# A nanobody against a YugN-like family protein

The target, a YugN-like family protein: MRFEATEFESLKVDLNRLDDIMESHGLVRAGQWDYERVTYDRKFEIREGIFYLRIQGLAVEGDVGKHDAVIQLMTPLLGKHYYPHGVEYGEGEEFPKHLVTSCEKLLADVKKDATNFAW

The starting nanobody (VHH): QVQLQESGGGLVQPGGSLRLSCAASGSDFSFDLMGWYRQDPGKGRELVALIFDNGFPRYAGSVKGRFTISRDNAKNTVYLEMSSLKPEDTAVYYCNALYVDSSGKLIDFWGQGTQVTVSS

The site centres on target strands carrying Arg37, Gln56, Leu58, Val60 and Gln72, together with Met74 in a loop and Glu9 and Ser10 in a helix. The nanobody's CDR1 meets target Arg2, CDR2 lies around Glu9 and Gln72, and CDR3 reaches Arg37, Gln56 and Tyr89. Numbering runs sequentially along each chain, without an antibody scheme.

Binding has not been measured, and all structures and outcomes here are computed predictions.

## 1. Valine in place of Leu33

This CDR1 edit is predicted to be very helpful. Both side chains only graze target Leu58 and Met74, so the contacts do not explain the gain. The shorter, beta-branched valine may suit the nanobody's local structure better. Val33 is carried forward.

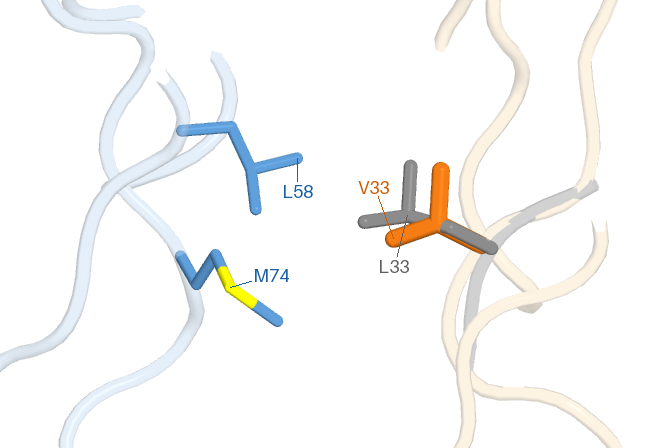
Valine (orange) in place of Leu33 (gray), with target Leu58 and Met74 in blue. Throughout, dashed lines are the polar contacts of just the one model drawn; the text goes by what most predictions agree on, which may be fewer bonds.

## 2. Leucine in place of Phe52

The modelled interaction gets weaker than in the best design so far. In CDR2, Phe52 rests against target Glu9, Gln72 and Met74. Leucine keeps the first two but misses Met74, and binder Phe56 loses its packing against the helix. Small contacts gained elsewhere apparently cannot replace the ring's reach, and Phe52 stays.

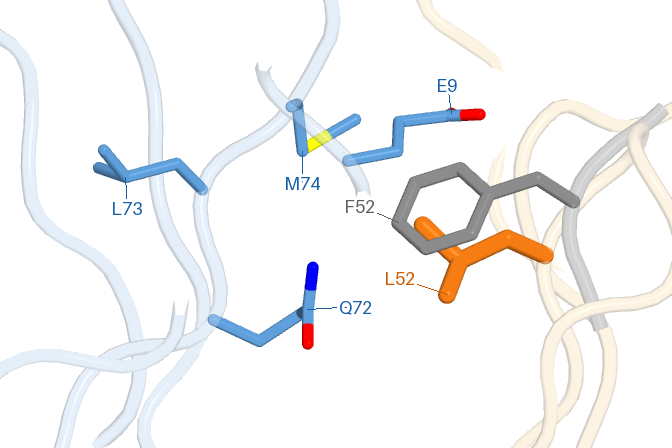
Leucine in place of Phe52, with target Glu9, Gln72 and Met74.

## 3. Valine in place of Phe56

This CDR2 edit is predicted to be harmful. Phe56 covers target Glu9 and Ser10, whereas valine hardly reaches Glu9. Binder Arg58 also shifts its contacts from target Lys12 toward Glu9 and Gln72. Valine seems too small to cover the helix and is not kept.

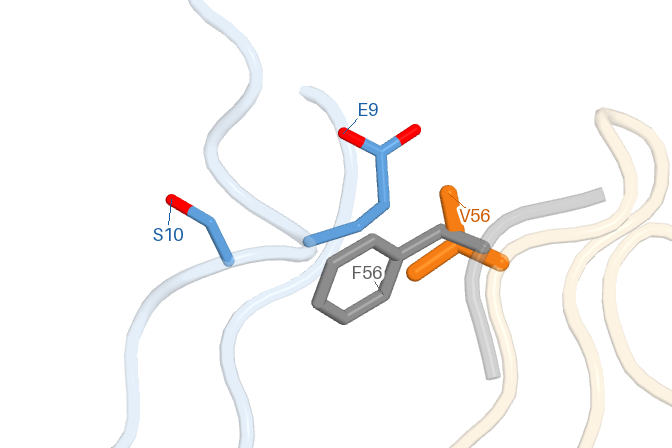
Valine in place of Phe56, beside target Glu9 and Ser10.

## 4. Serine in place of Phe52

Here the modelled interaction gets much weaker, and the edit is dropped. The variant cannot be placed reliably on the target, so its contacts are unknown. A small polar side chain probably leaves bare the patch of target Glu9, Gln72 and Met74 that the ring covers.

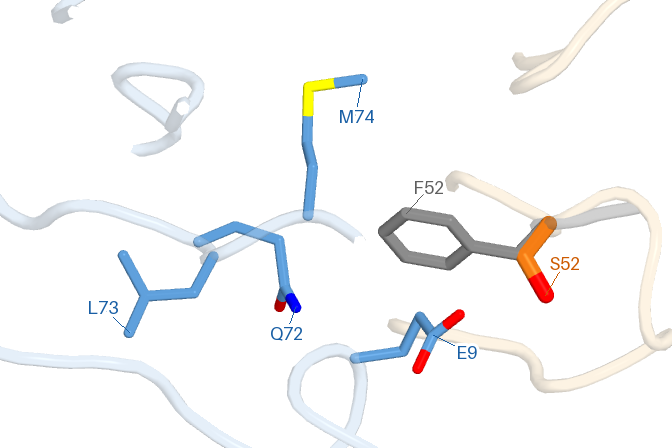
Serine in place of Phe52, laid onto the earlier design's pose, with target Glu9, Gln72 and Met74.

## 5. Isoleucine in place of Phe56

Isoleucine is predicted to be harmful. Like valine, it only brushes target Glu9 and loses Ser10, with the same shift in binder Arg58. Hydrophobicity alone appears insufficient, which suggests that the broad, flat ring matters. Phe56 remains.

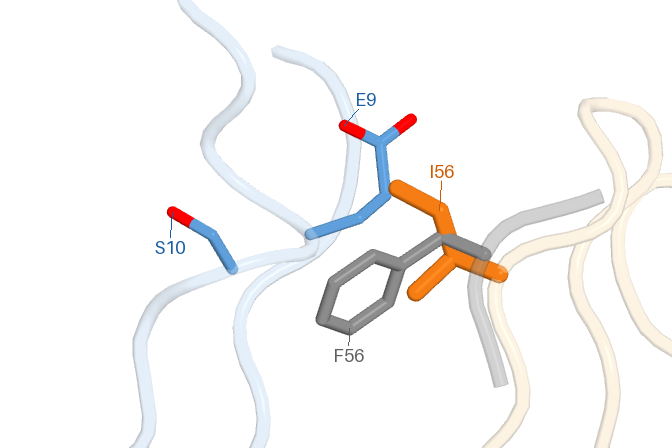
Isoleucine in place of Phe56, beside target Glu9 and Ser10.

## 6. Lysine in place of Phe52

This edit is predicted to be very harmful. The nanobody adopts a different pose, in which the lysine makes only glancing contact with target Asp68. Although target Glu9 might offer a charge partner in the original pose, a flexible, charged chain seems a poor substitute for the ring. The variant is set aside.

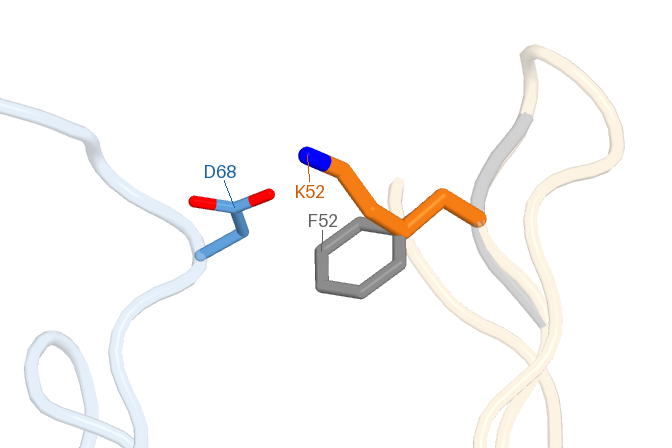
Lysine in place of Phe52, with the old binder laid onto the new pose near target Asp68.

## 7. Histidine in place of Arg58

With this CDR2 edit, the modelled interaction gets stronger. Arginine hydrogen-bonds to target Gln72 and the Ser10 backbone, but holds its positive charge close to Lys12. Histidine instead hydrogen-bonds to target Lys12, Glu61 and the Val60 backbone, and packs against all three.

Being mostly neutral, histidine plausibly turns a repelling lysine into a partner. Elsewhere, binder Val33 now meets target Leu58 and binder Asn54 meets target Glu9, though binder Asp53 brings a like charge near that glutamate. His58 joins Val33 in the best design so far.

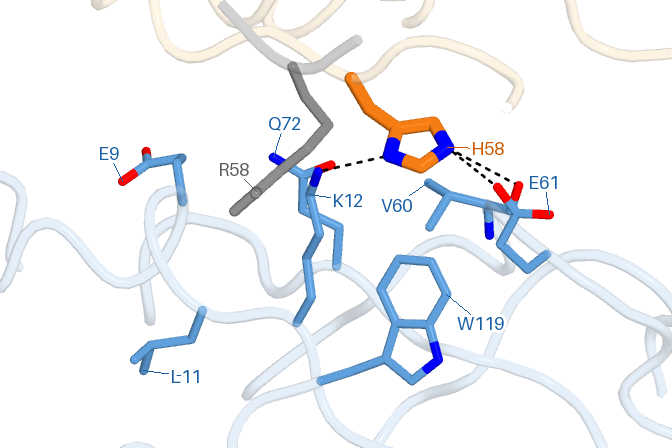
Histidine in place of Arg58, with target Lys12, Val60, Glu61 and Gln72.

## 8. Phenylalanine in place of Leu106

This CDR3 edit is predicted to be harmless, with no clear benefit. Either residue lies against target Arg37, Gln56 and Met74, while binder Leu98 loses its contact with Met74 in the variant. The larger ring finds no new partner, and Leu106 stays.

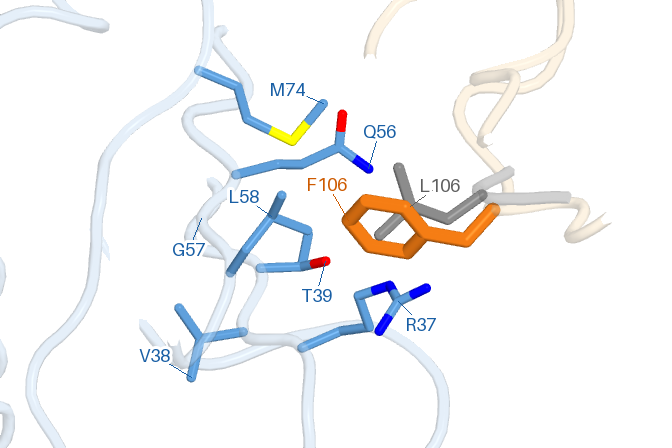
Phenylalanine in place of Leu106, with target Arg37, Gln56 and Met74.

## 9. Alanine in place of Ser103

The modelled interaction is essentially unchanged. At this CDR3 position, both residues merely skim target Arg54, Val87 and Tyr89, so the serine hydroxyl seems to contribute little. The edit is not carried forward.

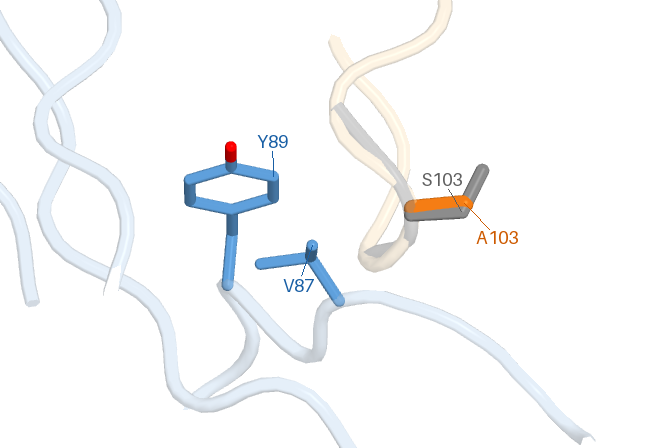
Alanine in place of Ser103, near target Val87 and Tyr89.

## 10. Asparagine in place of Phe52

The modelled interaction gets far weaker. In the best design so far, Phe52 touches target Leu58 as well as Glu9, Gln72 and Met74. Asparagine retains only Glu9, and binder Phe56 loses a contact with target Glu7. The short amide presumably cannot span this partly nonpolar patch, so Phe52 is retained.

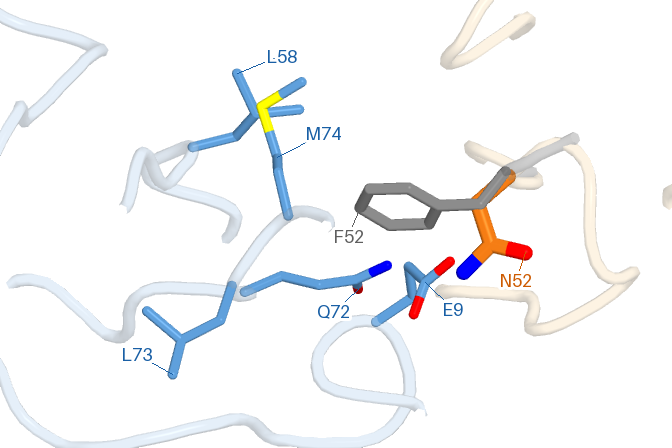
Asparagine in place of Phe52, with target Glu9, Leu58, Gln72 and Met74.

## 11. Phenylalanine in place of Gly104

This CDR3 edit is predicted to be harmful. The glycine backbone hydrogen-bonds to target Arg54 and Gln56. Phenylalanine keeps the Gln56 bond and packs against Arg54, Leu77, Leu78, Gly79, Val87 and Tyr89, while its loop neighbours gain hydrogen bonds to target Glu88 and Tyr89.

More contacts need not make a better design. The lost bond to Arg54, or strain in a loop that suits glycine, may outweigh them. Gly104 stays.

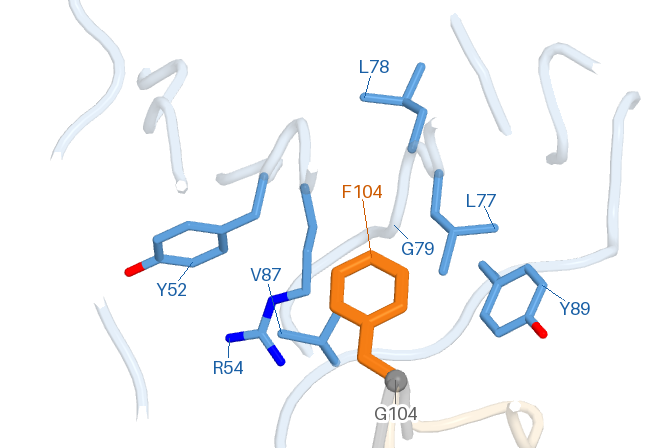
Phenylalanine in place of Gly104, with target Arg54, Leu77, Val87 and Tyr89.

## 12. Isoleucine in place of Leu98

The swap is predicted to be harmless but is not kept. In CDR3, Leu98 touches target Leu58 and Met74, and isoleucine keeps only Leu58. This Met74 contact seems dispensable, perhaps because binder Phe52 and Leu106 also cover the methionine.

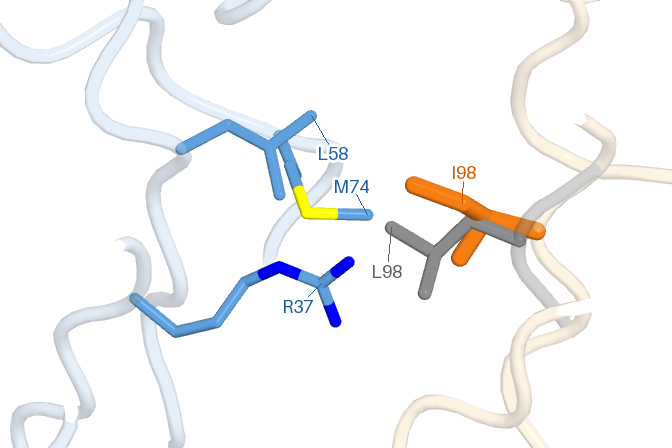
Isoleucine in place of Leu98, with target Arg37, Leu58 and Met74.

## 13. Methionine in place of Leu50

The modelled interaction stays about the same. Leu50, in CDR2, sits just within reach of target Leu58, Val60 and Gln72. The longer methionine settles against Leu58 and Val60, but binder Val33 loses its contact with Leu58. Gain and loss may cancel, and Leu50 remains.

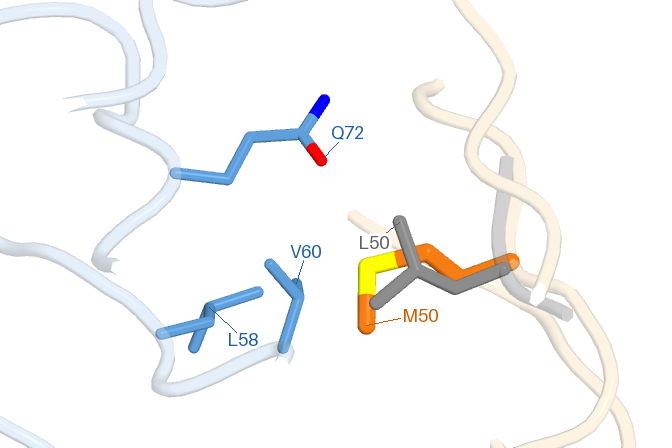
Methionine in place of Leu50, with target Leu58, Val60 and Gln72.

## 14. Methionine in place of Val100

This CDR3 edit makes the modelled interaction weaker. Valine lightly touches target Gln56, Met74 and Leu77. Methionine presses against Met74 and Leu77, while binder Leu98 loses Met74. That loss is tolerated in other variants, so crowding or the cost of ordering a flexible chain may be the cause. Val100 is kept.

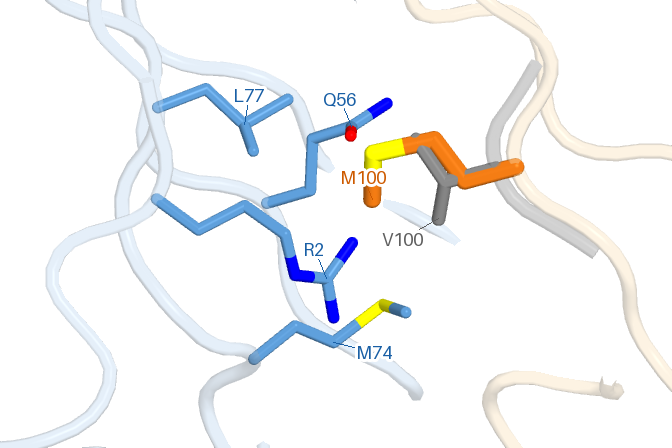
Methionine in place of Val100, with target Gln56, Met74 and Leu77.

## 15. Lysine in place of Phe56

Lysine is predicted to be harmful here. It trades the ring's packing against target Glu7, Glu9 and Ser10 for a salt bridge to Glu7, and binder Arg45 gains another to target Glu36. Surface ion pairs compete with water and probably cannot repay the lost packing. The edit is dropped.

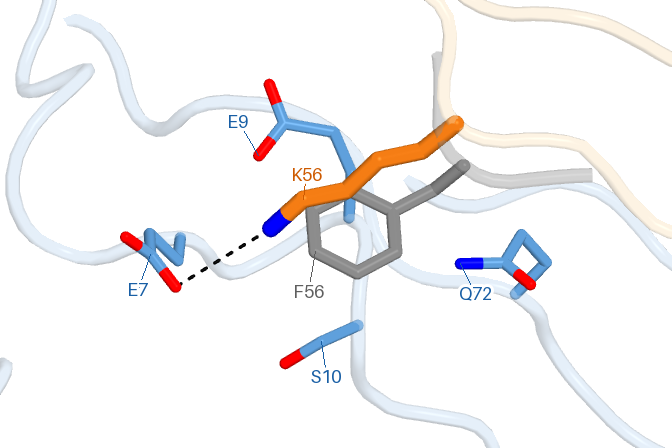
Lysine in place of Phe56, with target Glu7, Glu9 and Ser10.

## 16. Phenylalanine in place of Ser103

This edit is predicted to be neutral. Serine's faint contacts with target Arg54, Val87 and Tyr89 give way to packing against Glu88. Together with the alanine variant, this suggests a tolerant position at the rim of the site. Ser103 stays.

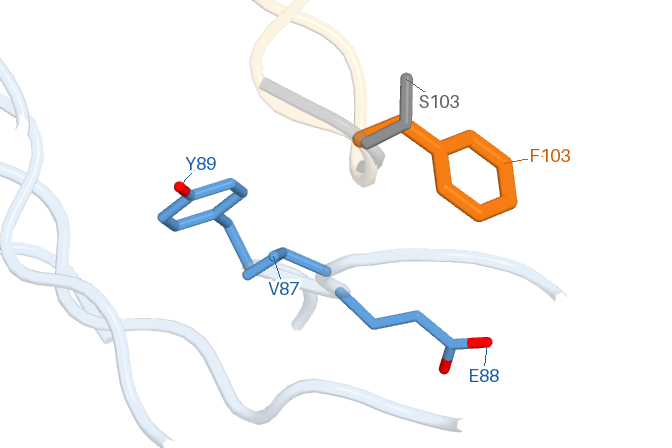
Phenylalanine in place of Ser103, with target Val87, Glu88 and Tyr89.

## What this target wants from a binder

The best design overall has valine in place of Leu33 and histidine in place of Arg58: QVQLQESGGGLVQPGGSLRLSCAASGSDFSFDVMGWYRQDPGKGRELVALIFDNGFPHYAGSVKGRFTISRDNAKNTVYLEMSSLKPEDTAVYYCNALYVDSSGKLIDFWGQGTQVTVSS

Its modelled interaction is much stronger than the starting design's, and its interface is predicted with confidence.

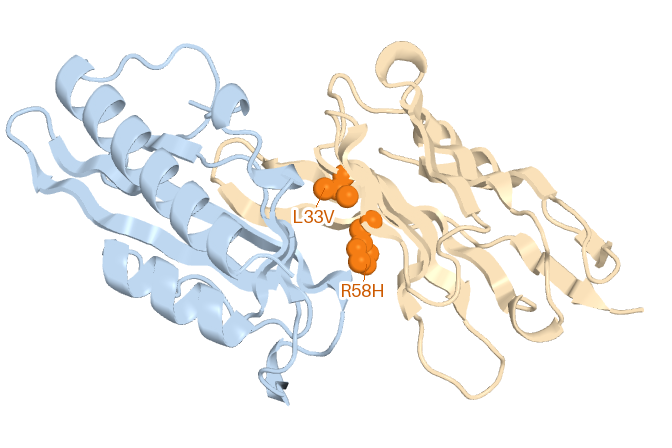
The whole final complex, with the target pale blue, the binder pale orange, and Val33 and His58 as orange spheres.

The predictions favor aromatic rings at two CDR2 positions: Phe52 against target Glu9, Leu58, Gln72 and Met74, and Phe56 across target Glu7, Glu9 and Ser10. They prefer compact valine to leucine at binder position 33, and hydrogen-bonding histidine to arginine at 58, beside target Lys12 and Glu61. In CDR3 they favor keeping Gly104, whose backbone bonds to target Arg54 and Gln56.

Salt bridges from binder Asp32 and Asp53 to target Arg2, and from binder Asp108 to target Arg37, persist in the model, although no variant tests them. Binder positions 50, 98, 103 and 106 accept the nonpolar replacements tried, without predicted gain.

The predictions disfavor aliphatic or charged replacements for either ring and, above all, polar or charged residues at binder position 52. They also argue against a positive charge beside target Lys12, and against extra bulk at binder positions 100 and 104, even when it adds contacts.